# Changing a nanobody against a Streptomyces toxin-domain protein

The target is a polymorphic toxin type 24 domain-containing protein from Streptomyces.

Target sequence: MPWCGIDLSSATPHSGRFPNSAKPNEVLVRGKHDGSVTAYAVYDDQGLPIKRVDVDPDSKPHGGVPAPHVLETTRNVNPKTGQTFLTWKKMPRPARPDELPQ

Starting nanobody, numbered sequentially along the chain: QVQLVESGGGLVQAGASLRLSCAASGSTFSSNVERMGWYRQAPGKQRELVAAINVRSGSTNYADSVKGRFTISRDRAKNMVYLQMNSLKPEDTAVYYCNFIRPGEDRIILSWGQGTQVTVSS

Predicted complex (target, then binder):
């Protein structure tokens, strides 16, 4: 019996769009009325987003990649100004088994 | 482009107070800032969030290690954000950085100051 999958029991419920910042190391979870998880977002130790996992297999594919899939950020620096920014990768990847709810 | 400048750091004894200030400069500092915050970095450690204020809601968030001792606030008229640091401890020793987050097209834009040193001696 694998303990594969993420434990979302401590995650904070959230409705609507996931925000551009949250508490450090926070996980926000979105679900249906029946309690099933449809998506969650993971935030780093600076409260900035790392990834969004669209869990529901009925979710819309992104870039031809069906759910469950993961949208990730990258950290970038403008070479002329030194300004830091996070960009969401345009192409999602399939979710790994350890990224799906238990 | 927004430049952030921190001030108010220094060397103090344990138990003392300091007030850090962060001034935003630049003609285009707009109302689209989503979060203003203070981070700190001690030697050999990663930068950590100390306090943040959500611009729209006014909600504040604090690291557990500073709750009850530090207070973040802002002055909308002066484009200033502050960190009142009371009951300072040696473990509060760090470089303190101001940070603003705003949305851009398909991105999250971070503005950082250059930092101000806070040193708390026992």

Every structure and binding effect described here is predicted by computation, and none is measured.

## Ile101Met, Ile109Thr and Leu110Ile

In the binder's CDR3 loop, Ile101 rests against target Leu48, and Ile109 against target Gln83. Binder Leu110 touches target Leu48, Thr84 and Phe85, and its backbone hydrogen-bonds to that of Thr84. If the binder carried Ile101Met, Ile109Thr and Leu110Ile, would binding get stronger?

No, it is predicted to weaken greatly, and the starting design remains the template, the best design so far on which each candidate is built. This candidate cannot be placed reliably on the target. Reshaping several hydrophobic side chains probably spoils the fit, but the blame cannot be assigned to any one change.

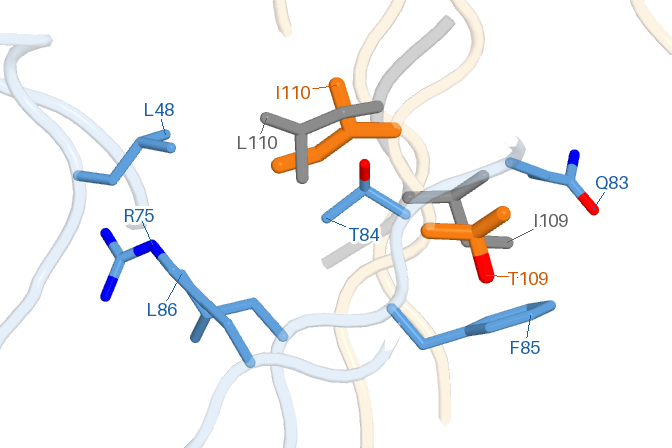
Leu110Ile and Ile109Thr, with old side chains in gray and new ones in orange, beside target residues in blue, including Leu48, Gln83, Thr84 and Phe85. In every panel, a dashed line is a polar contact in that particular model; some don't hold up in repeat predictions, and the text doesn't count them.

## Gly104Tyr

Binder Gly104, in CDR3, has no lasting contact with the target. What is Gly104Tyr likely to do to binding?

It is predicted to enhance it, and this candidate becomes the template. The tyrosine makes no lasting contact either, but the interface shifts. Binder Arg35 moves its hydrogen bond from the backbone of target Gln46 to that of Ala22, and binder Tyr39 leaves Gln46. Binder Ile101 now reaches target Ser21, and binder Leu110 reaches target Gln46. Replacing a flexible glycine may help indirectly by restricting the loop's shape.

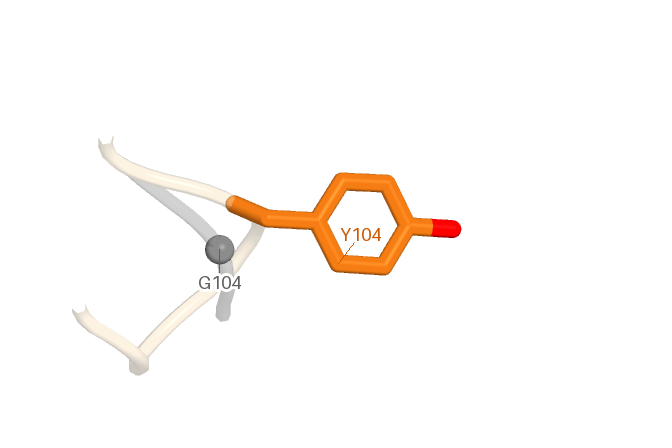
Gly104Tyr, with no target residue near enough to be drawn.

## Ile101Pro

Binder Ile101 now lies against target Ser21 and Leu48. Is the Ile101Pro candidate an improvement over the template?

No, it is a large step backward in predicted binding, and the template stays. No dependable bound arrangement emerges. Proline lacks a backbone NH and curls its side chain back onto the main chain, so it probably distorts the base of CDR3 while giving up the reach of isoleucine.

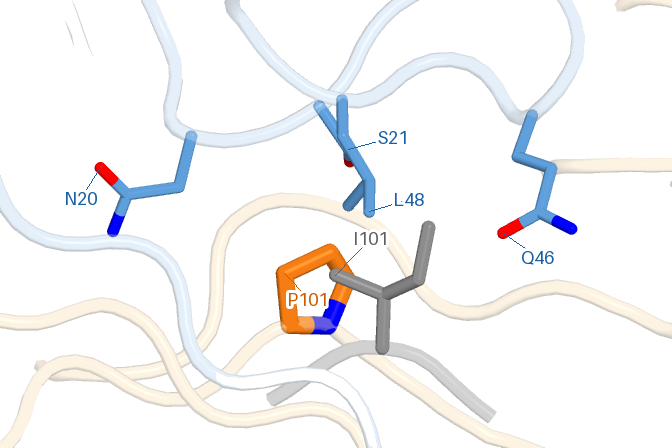
Ile101Pro beside target Asn20, Ser21, Gln46 and Leu48.

## Ile109Ala

In CDR3, binder Ile109 sits against Gln83 and Phe85 on a target strand. How does Ile109Ala alter the interaction?

The modelled interaction is diminished, so isoleucine stays. Alanine keeps the contact with Phe85 but loses Gln83. New contacts from binder Tyr104 to target Phe85 and from binder Arg107 to target Leu86 do not compensate. A methyl group seems too small to cover this face of the strand.

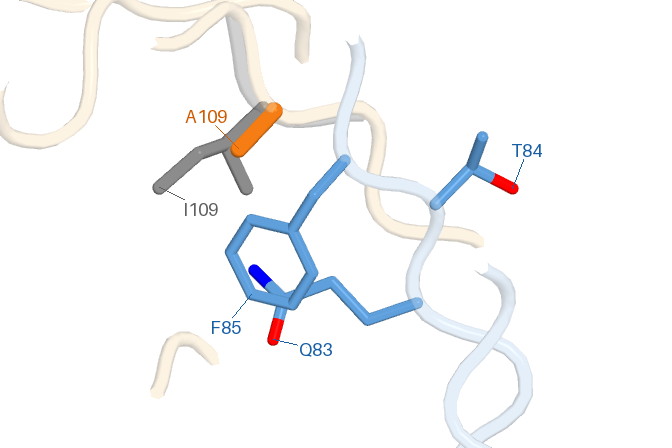
Ile109Ala beside target Gln83, Thr84 and Phe85.

## Asp106Pro

Binder Asp106, in CDR3, only grazes target Leu86 and Thr87. If Asp106Pro were adopted, would it be worth keeping?

No, predicted binding declines, and the change is dropped. Proline brushes the same residues and target Trp88, so the contacts do not explain the loss. Its ring may force an unfavorable backbone shape on the loop.

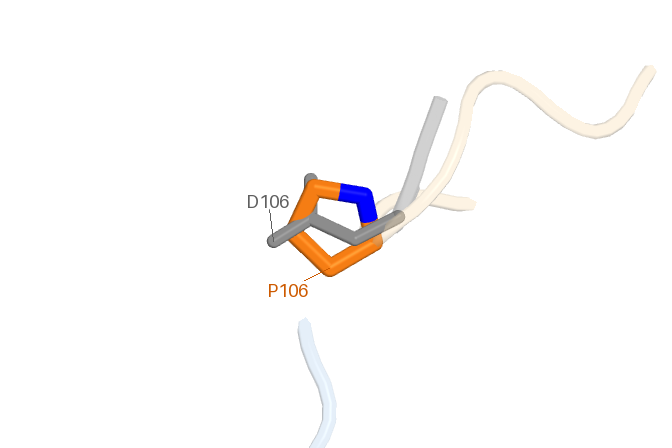
Asp106Pro, with no target residue close enough to appear.

## Arg35Tyr, Ile101Leu and Ile108Leu

Binder Arg35, in CDR1, touches target Ser21 and hydrogen-bonds to the backbone of Ala22. In CDR3, Ile101 meets target Ser21 and Leu48, while Ile108 meets target Asn20, Pro49 and Leu86, pairing backbones with Leu86. If the binder carried Arg35Tyr, Ile101Leu and Ile108Leu, would it bind more strongly?

No, it is expected to bind far more weakly, and the template is unchanged. Tyr35 touches target Asn20 and Ser21 but lacks the bond to Ala22. Leu101 trades its former partners for Asn20, and Leu108 keeps its backbone bond but loses Pro49. Binder Tyr39 regains its bond to target Gln46 as binder Leu110 leaves that residue. Lost hydrophobic contact with Leu48 and Pro49 is a plausible cause, although the individual effects cannot be separated.

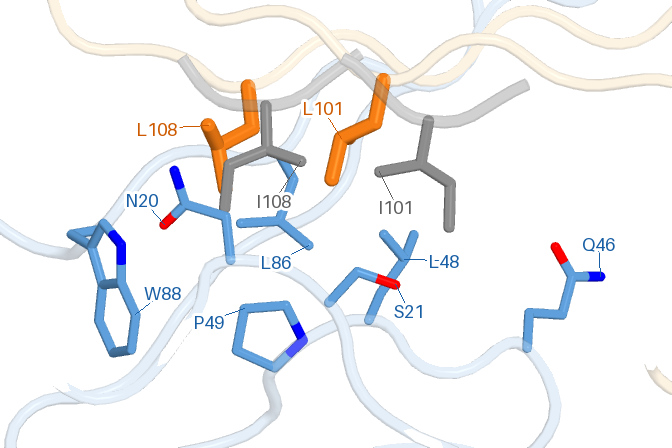
Ile108Leu and Ile101Leu amid target residues including Asn20, Ser21, Leu48, Pro49 and Leu86.

## Ile108Thr

Binder Ile108 nestles against target Asn20, Pro49 and Leu86 and shares a backbone hydrogen bond with Leu86. What is Ile108Thr likely to do to binding?

It is predicted to diminish it sharply, so the template keeps isoleucine. The candidate finds no convincing position on the target. Threonine branches at the same carbon as isoleucine but is shorter and polar, which suggests that this site needs nonpolar bulk.

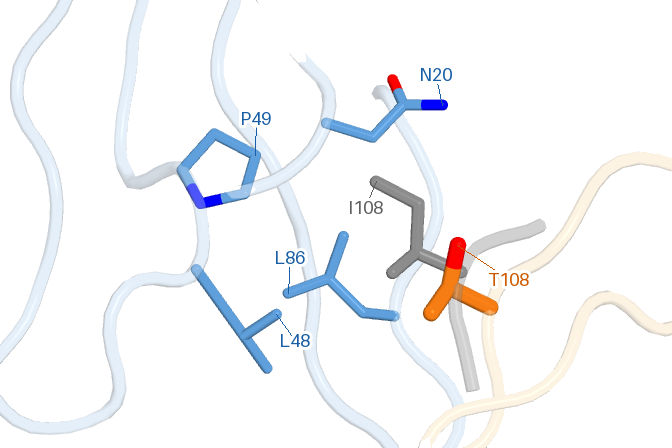
Ile108Thr beside target Asn20, Leu48, Pro49 and Leu86.

## Asn54Trp

Binder Asn54, in CDR2, makes no consistent contact with the target. Does the Asn54Trp candidate improve on the template?

Yes, predicted binding improves, and it becomes the new template. Trp54 hydrogen-bonds to target Ser21 and lies against Ala22 and Lys23. Binder Arg35 leaves Ser21 and Ala22 and bonds again to the backbone of target Gln46. The large indole probably spans a gap that asparagine cannot, offering this target loop both a broad surface and a hydrogen-bond donor.

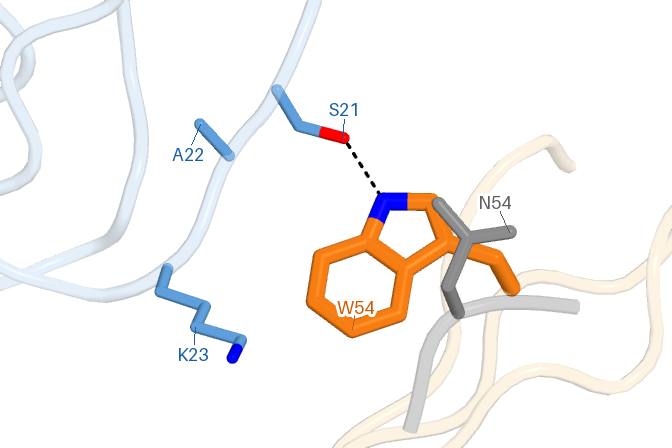
Asn54Trp beside target Ser21, Ala22 and Lys23.

## Leu110Ile

Binder Leu110 contacts target Gln46, Leu48 and Thr84, with a backbone hydrogen bond to Thr84. How does Leu110Ile, on its own, alter the interaction?

The computed interaction is diminished, and leucine is retained. Ile110 preserves the contacts with Leu48 and Thr84, including the bond, but loses Gln46, which binder Tyr39 now touches. Binder Trp54 also loses target Lys23, and binder Ile101 loses target Ser21. Moving the branch closer to the backbone appears to change how the binder seats, even though the side chain's size is the same.

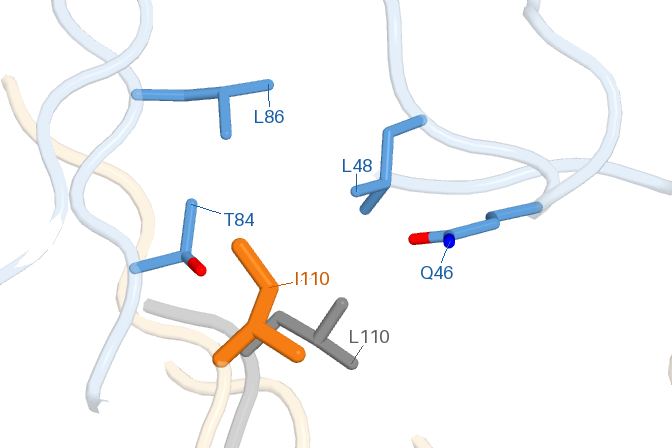
Leu110Ile beside target Gln46, Leu48, Thr84 and Leu86.

## Glu34Tyr

Binder Glu34, in CDR1, rests against target Asn20 and hydrogen-bonds to it. Would Glu34Tyr be worth keeping?

No, predicted binding declines steeply, and glutamate stays. Tyr34 makes the same kinds of contact with Asn20, so these leave the result unexplained. Losing the negative charge or accommodating a bulky ring could be responsible.

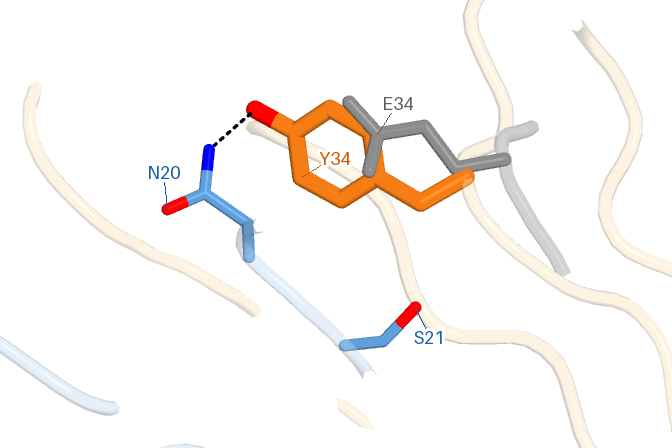
Glu34Tyr beside target Asn20 and Ser21.

## Val33Ile, Pro103Leu and Arg107Gln

Binder Val33, in CDR1, has no stable target contact. In CDR3, Pro103 just brushes target Asn20, and Arg107 lies against target Phe85. If the binder carried Val33Ile, Pro103Leu and Arg107Gln, would binding get stronger?

Yes, it is predicted to strengthen, and all three changes enter the template. Ile33 still has no stable contact, Leu103 settles against target Asn20, and Gln107 touches target Phe85 and Thr87. Binder Glu34 leaves Asn20 to hydrogen-bond with target Ser21, which binder Ile101 no longer touches. Fuller packing by CDR3 may account for the gain, but no single change can be credited.

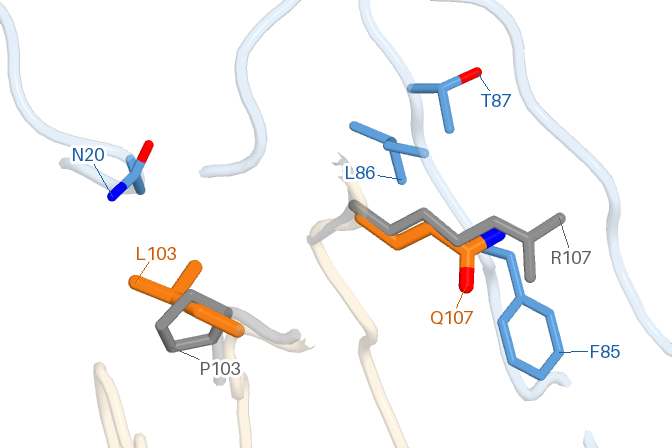
Arg107Gln and Pro103Leu beside target Asn20, Phe85, Leu86 and Thr87.

## Asp106Gly

Binder Asp106 still makes only glancing contact with target Leu86 and Thr87. What is Asp106Gly likely to do to binding?

Likely nothing, according to the prediction, and the template stands. Glycine skims the same residues, while binder Glu34 loses its bond to target Ser21 at no evident cost. The aspartate side chain seems dispensable, which supports the idea that proline's earlier penalty comes from backbone strain.

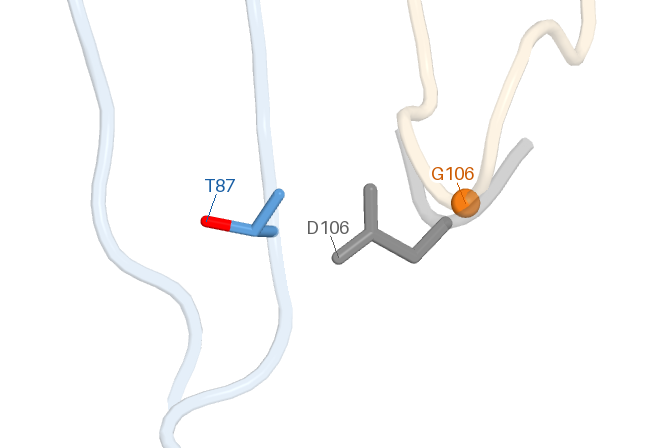
Asp106Gly beside target Thr87.

## Gln107Lys

Binder Gln107 lies across Phe85 and Thr87 on the target strand. Is the Gln107Lys candidate an improvement over the template?

No, its predicted binding is on par, so glutamine remains. Lysine keeps Thr87 and loses Phe85. Neither that lost contact nor the added positive charge appears to matter much here.

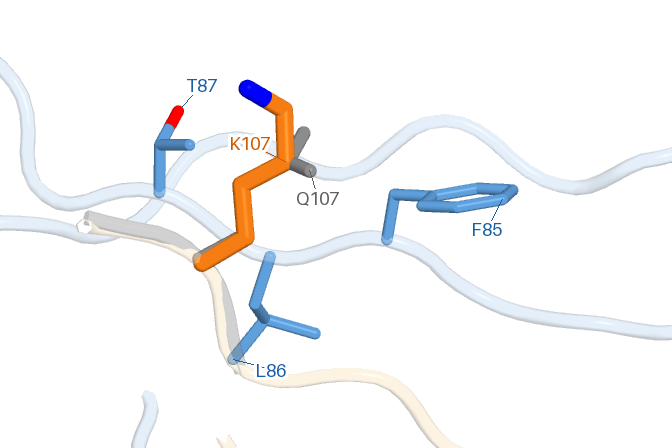
Gln107Lys beside target Phe85, Leu86 and Thr87.

## Ile101Arg, Leu103Tyr and Ile108Leu

In the binder's CDR3, Ile101 touches target Leu48 and Leu103 touches target Asn20. Binder Ile108 meets target Asn20 and Pro49 and pairs backbones with Leu86. How do Ile101Arg, Leu103Tyr and Ile108Leu together alter the interaction?

The predicted interaction is greatly diminished, and none of the changes is kept. The complex is too uncertain for new contacts to be assigned. A charged arginine beside nonpolar Leu48 may be costly, but the tyrosine's bulk or the altered branching at position 108 could also contribute.

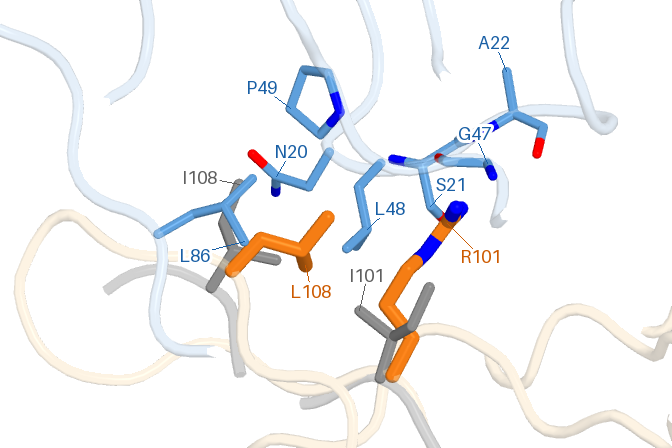
Ile108Leu and Ile101Arg, with the candidate overlaid on the template's pose, near target residues including Asn20, Leu48, Pro49 and Leu86.

## Asn61Lys, Ile108Trp and Leu110Pro

Binder Asn61, in CDR2, touches target Lys23. Binder Ile108 contacts target Asn20 and Pro49, and binder Leu110 contacts target Gln46 and Leu48; their backbones bond to target Leu86 and Thr84, respectively. If Asn61Lys, Ile108Trp and Leu110Pro were adopted, would they be worth keeping?

No, expected binding falls sharply, and the template stays. With no trustworthy bound structure, each change is a suspect. Lysine brings a positive charge near target Lys23, tryptophan may overfill the space by Pro49, and proline removes a backbone NH where the chains pair.

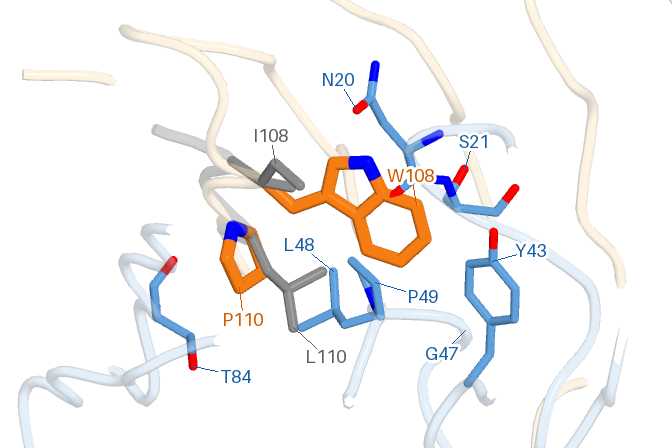
Ile108Trp and Leu110Pro, with the candidate superimposed on the template's pose, near target residues including Asn20, Leu48, Pro49 and Thr84.

## Gln107Met

Binder Gln107 contacts target Phe85 and Thr87. If the binder carried Gln107Met, would binding get stronger?

No, it is predicted to stay about the same, and the template keeps glutamine. Methionine touches both residues without an amide group, suggesting that this position accepts long, flexible side chains of differing polarity.

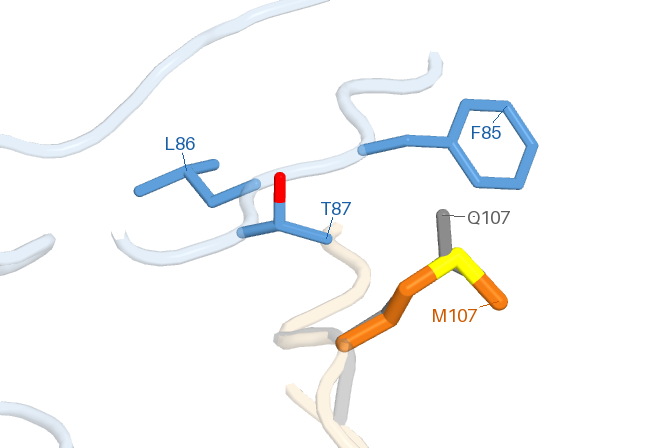
Gln107Met beside target Phe85, Leu86 and Thr87.

## Ile109Thr

Binder Ile109 spans target Gln83 and Phe85. What is Ile109Thr, on its own, likely to do to binding?

It is predicted to diminish it, so isoleucine stays. Like alanine, threonine keeps Phe85 and loses Gln83. Binder Glu34 regains its contact and hydrogen bond with target Asn20, and binder Ile101 returns to target Ser21, without making up the loss. Both smaller replacements point to a need for enough length to reach Gln83.

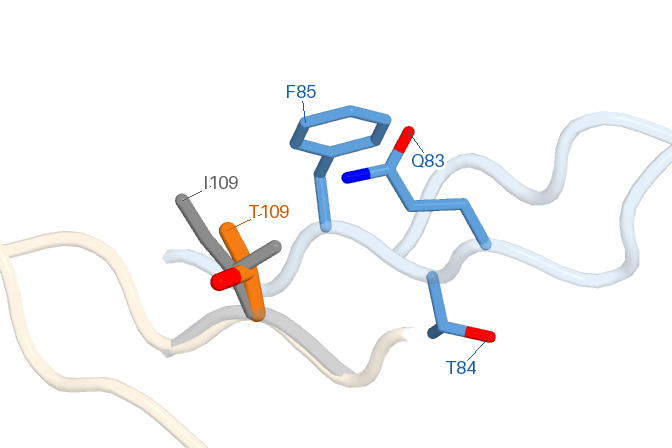
Ile109Thr beside target Gln83, Thr84 and Phe85.

## What this target wants from a binder

The best design carries Val33Ile, Asn54Trp, Pro103Leu, Gly104Tyr and Arg107Gln. It is predicted to bind far better than the starting nanobody, and its interface is modelled with confidence.

Final sequence: QVQLVESGGGLVQAGASLRLSCAASGSTFSSNIERMGWYRQAPGKQRELVAAIWVRSGSTNYADSVKGRFTISRDRAKNMVYLQMNSLKPEDTAVYYCNFIRLYEDQIILSWGQGTQVTVSS

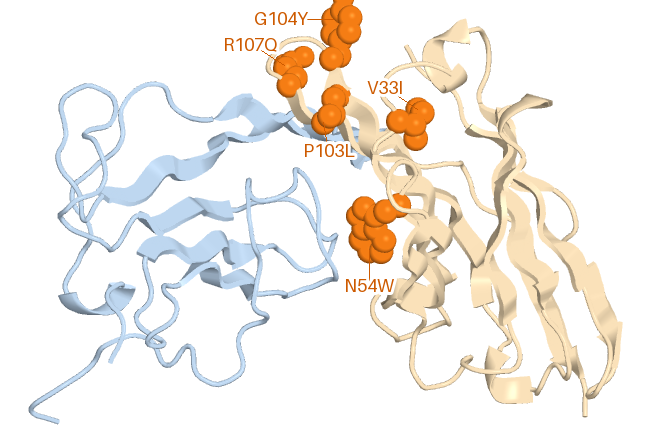
The whole final complex, with the target in pale blue, the binder in pale orange and the side chains that differ from the start as orange spheres.

The predictions favor a CDR3 that runs along the target strand, with backbone hydrogen bonds from binder Ile108 and Leu110 to target Leu86 and Thr84. They also favor closely fitted hydrophobic side chains: Ile101 against target Leu48, Ile108 against target Asn20 and Pro49, Ile109 across target Gln83 and Phe85, and Leu110 against target Gln46 and Leu48. Binder Ser111 and Trp112 extend this surface to target Gln83, Gly82 and Gln46, although no candidate tests them.

Along the target loop from Asn20 to Pro24, the predictions favor a large aromatic hydrogen-bond donor, tryptophan, at binder position 54, and glutamate over tyrosine at 34. Binder Leu103 also meets this loop, but its benefit is seen only together with Ile33 and Gln107. Tyrosine is preferred to glycine at binder position 104, apparently for indirect reasons. There is more freedom at 107, where glutamine, lysine and methionine fare alike, and at 106, which accepts glycine.

The predictions argue against proline at binder positions 101 and 106, threonine at 108, smaller side chains at 109, and even isoleucine in place of leucine at 110. In this part of the interface, a side chain's shape appears to matter along with its hydrophobicity.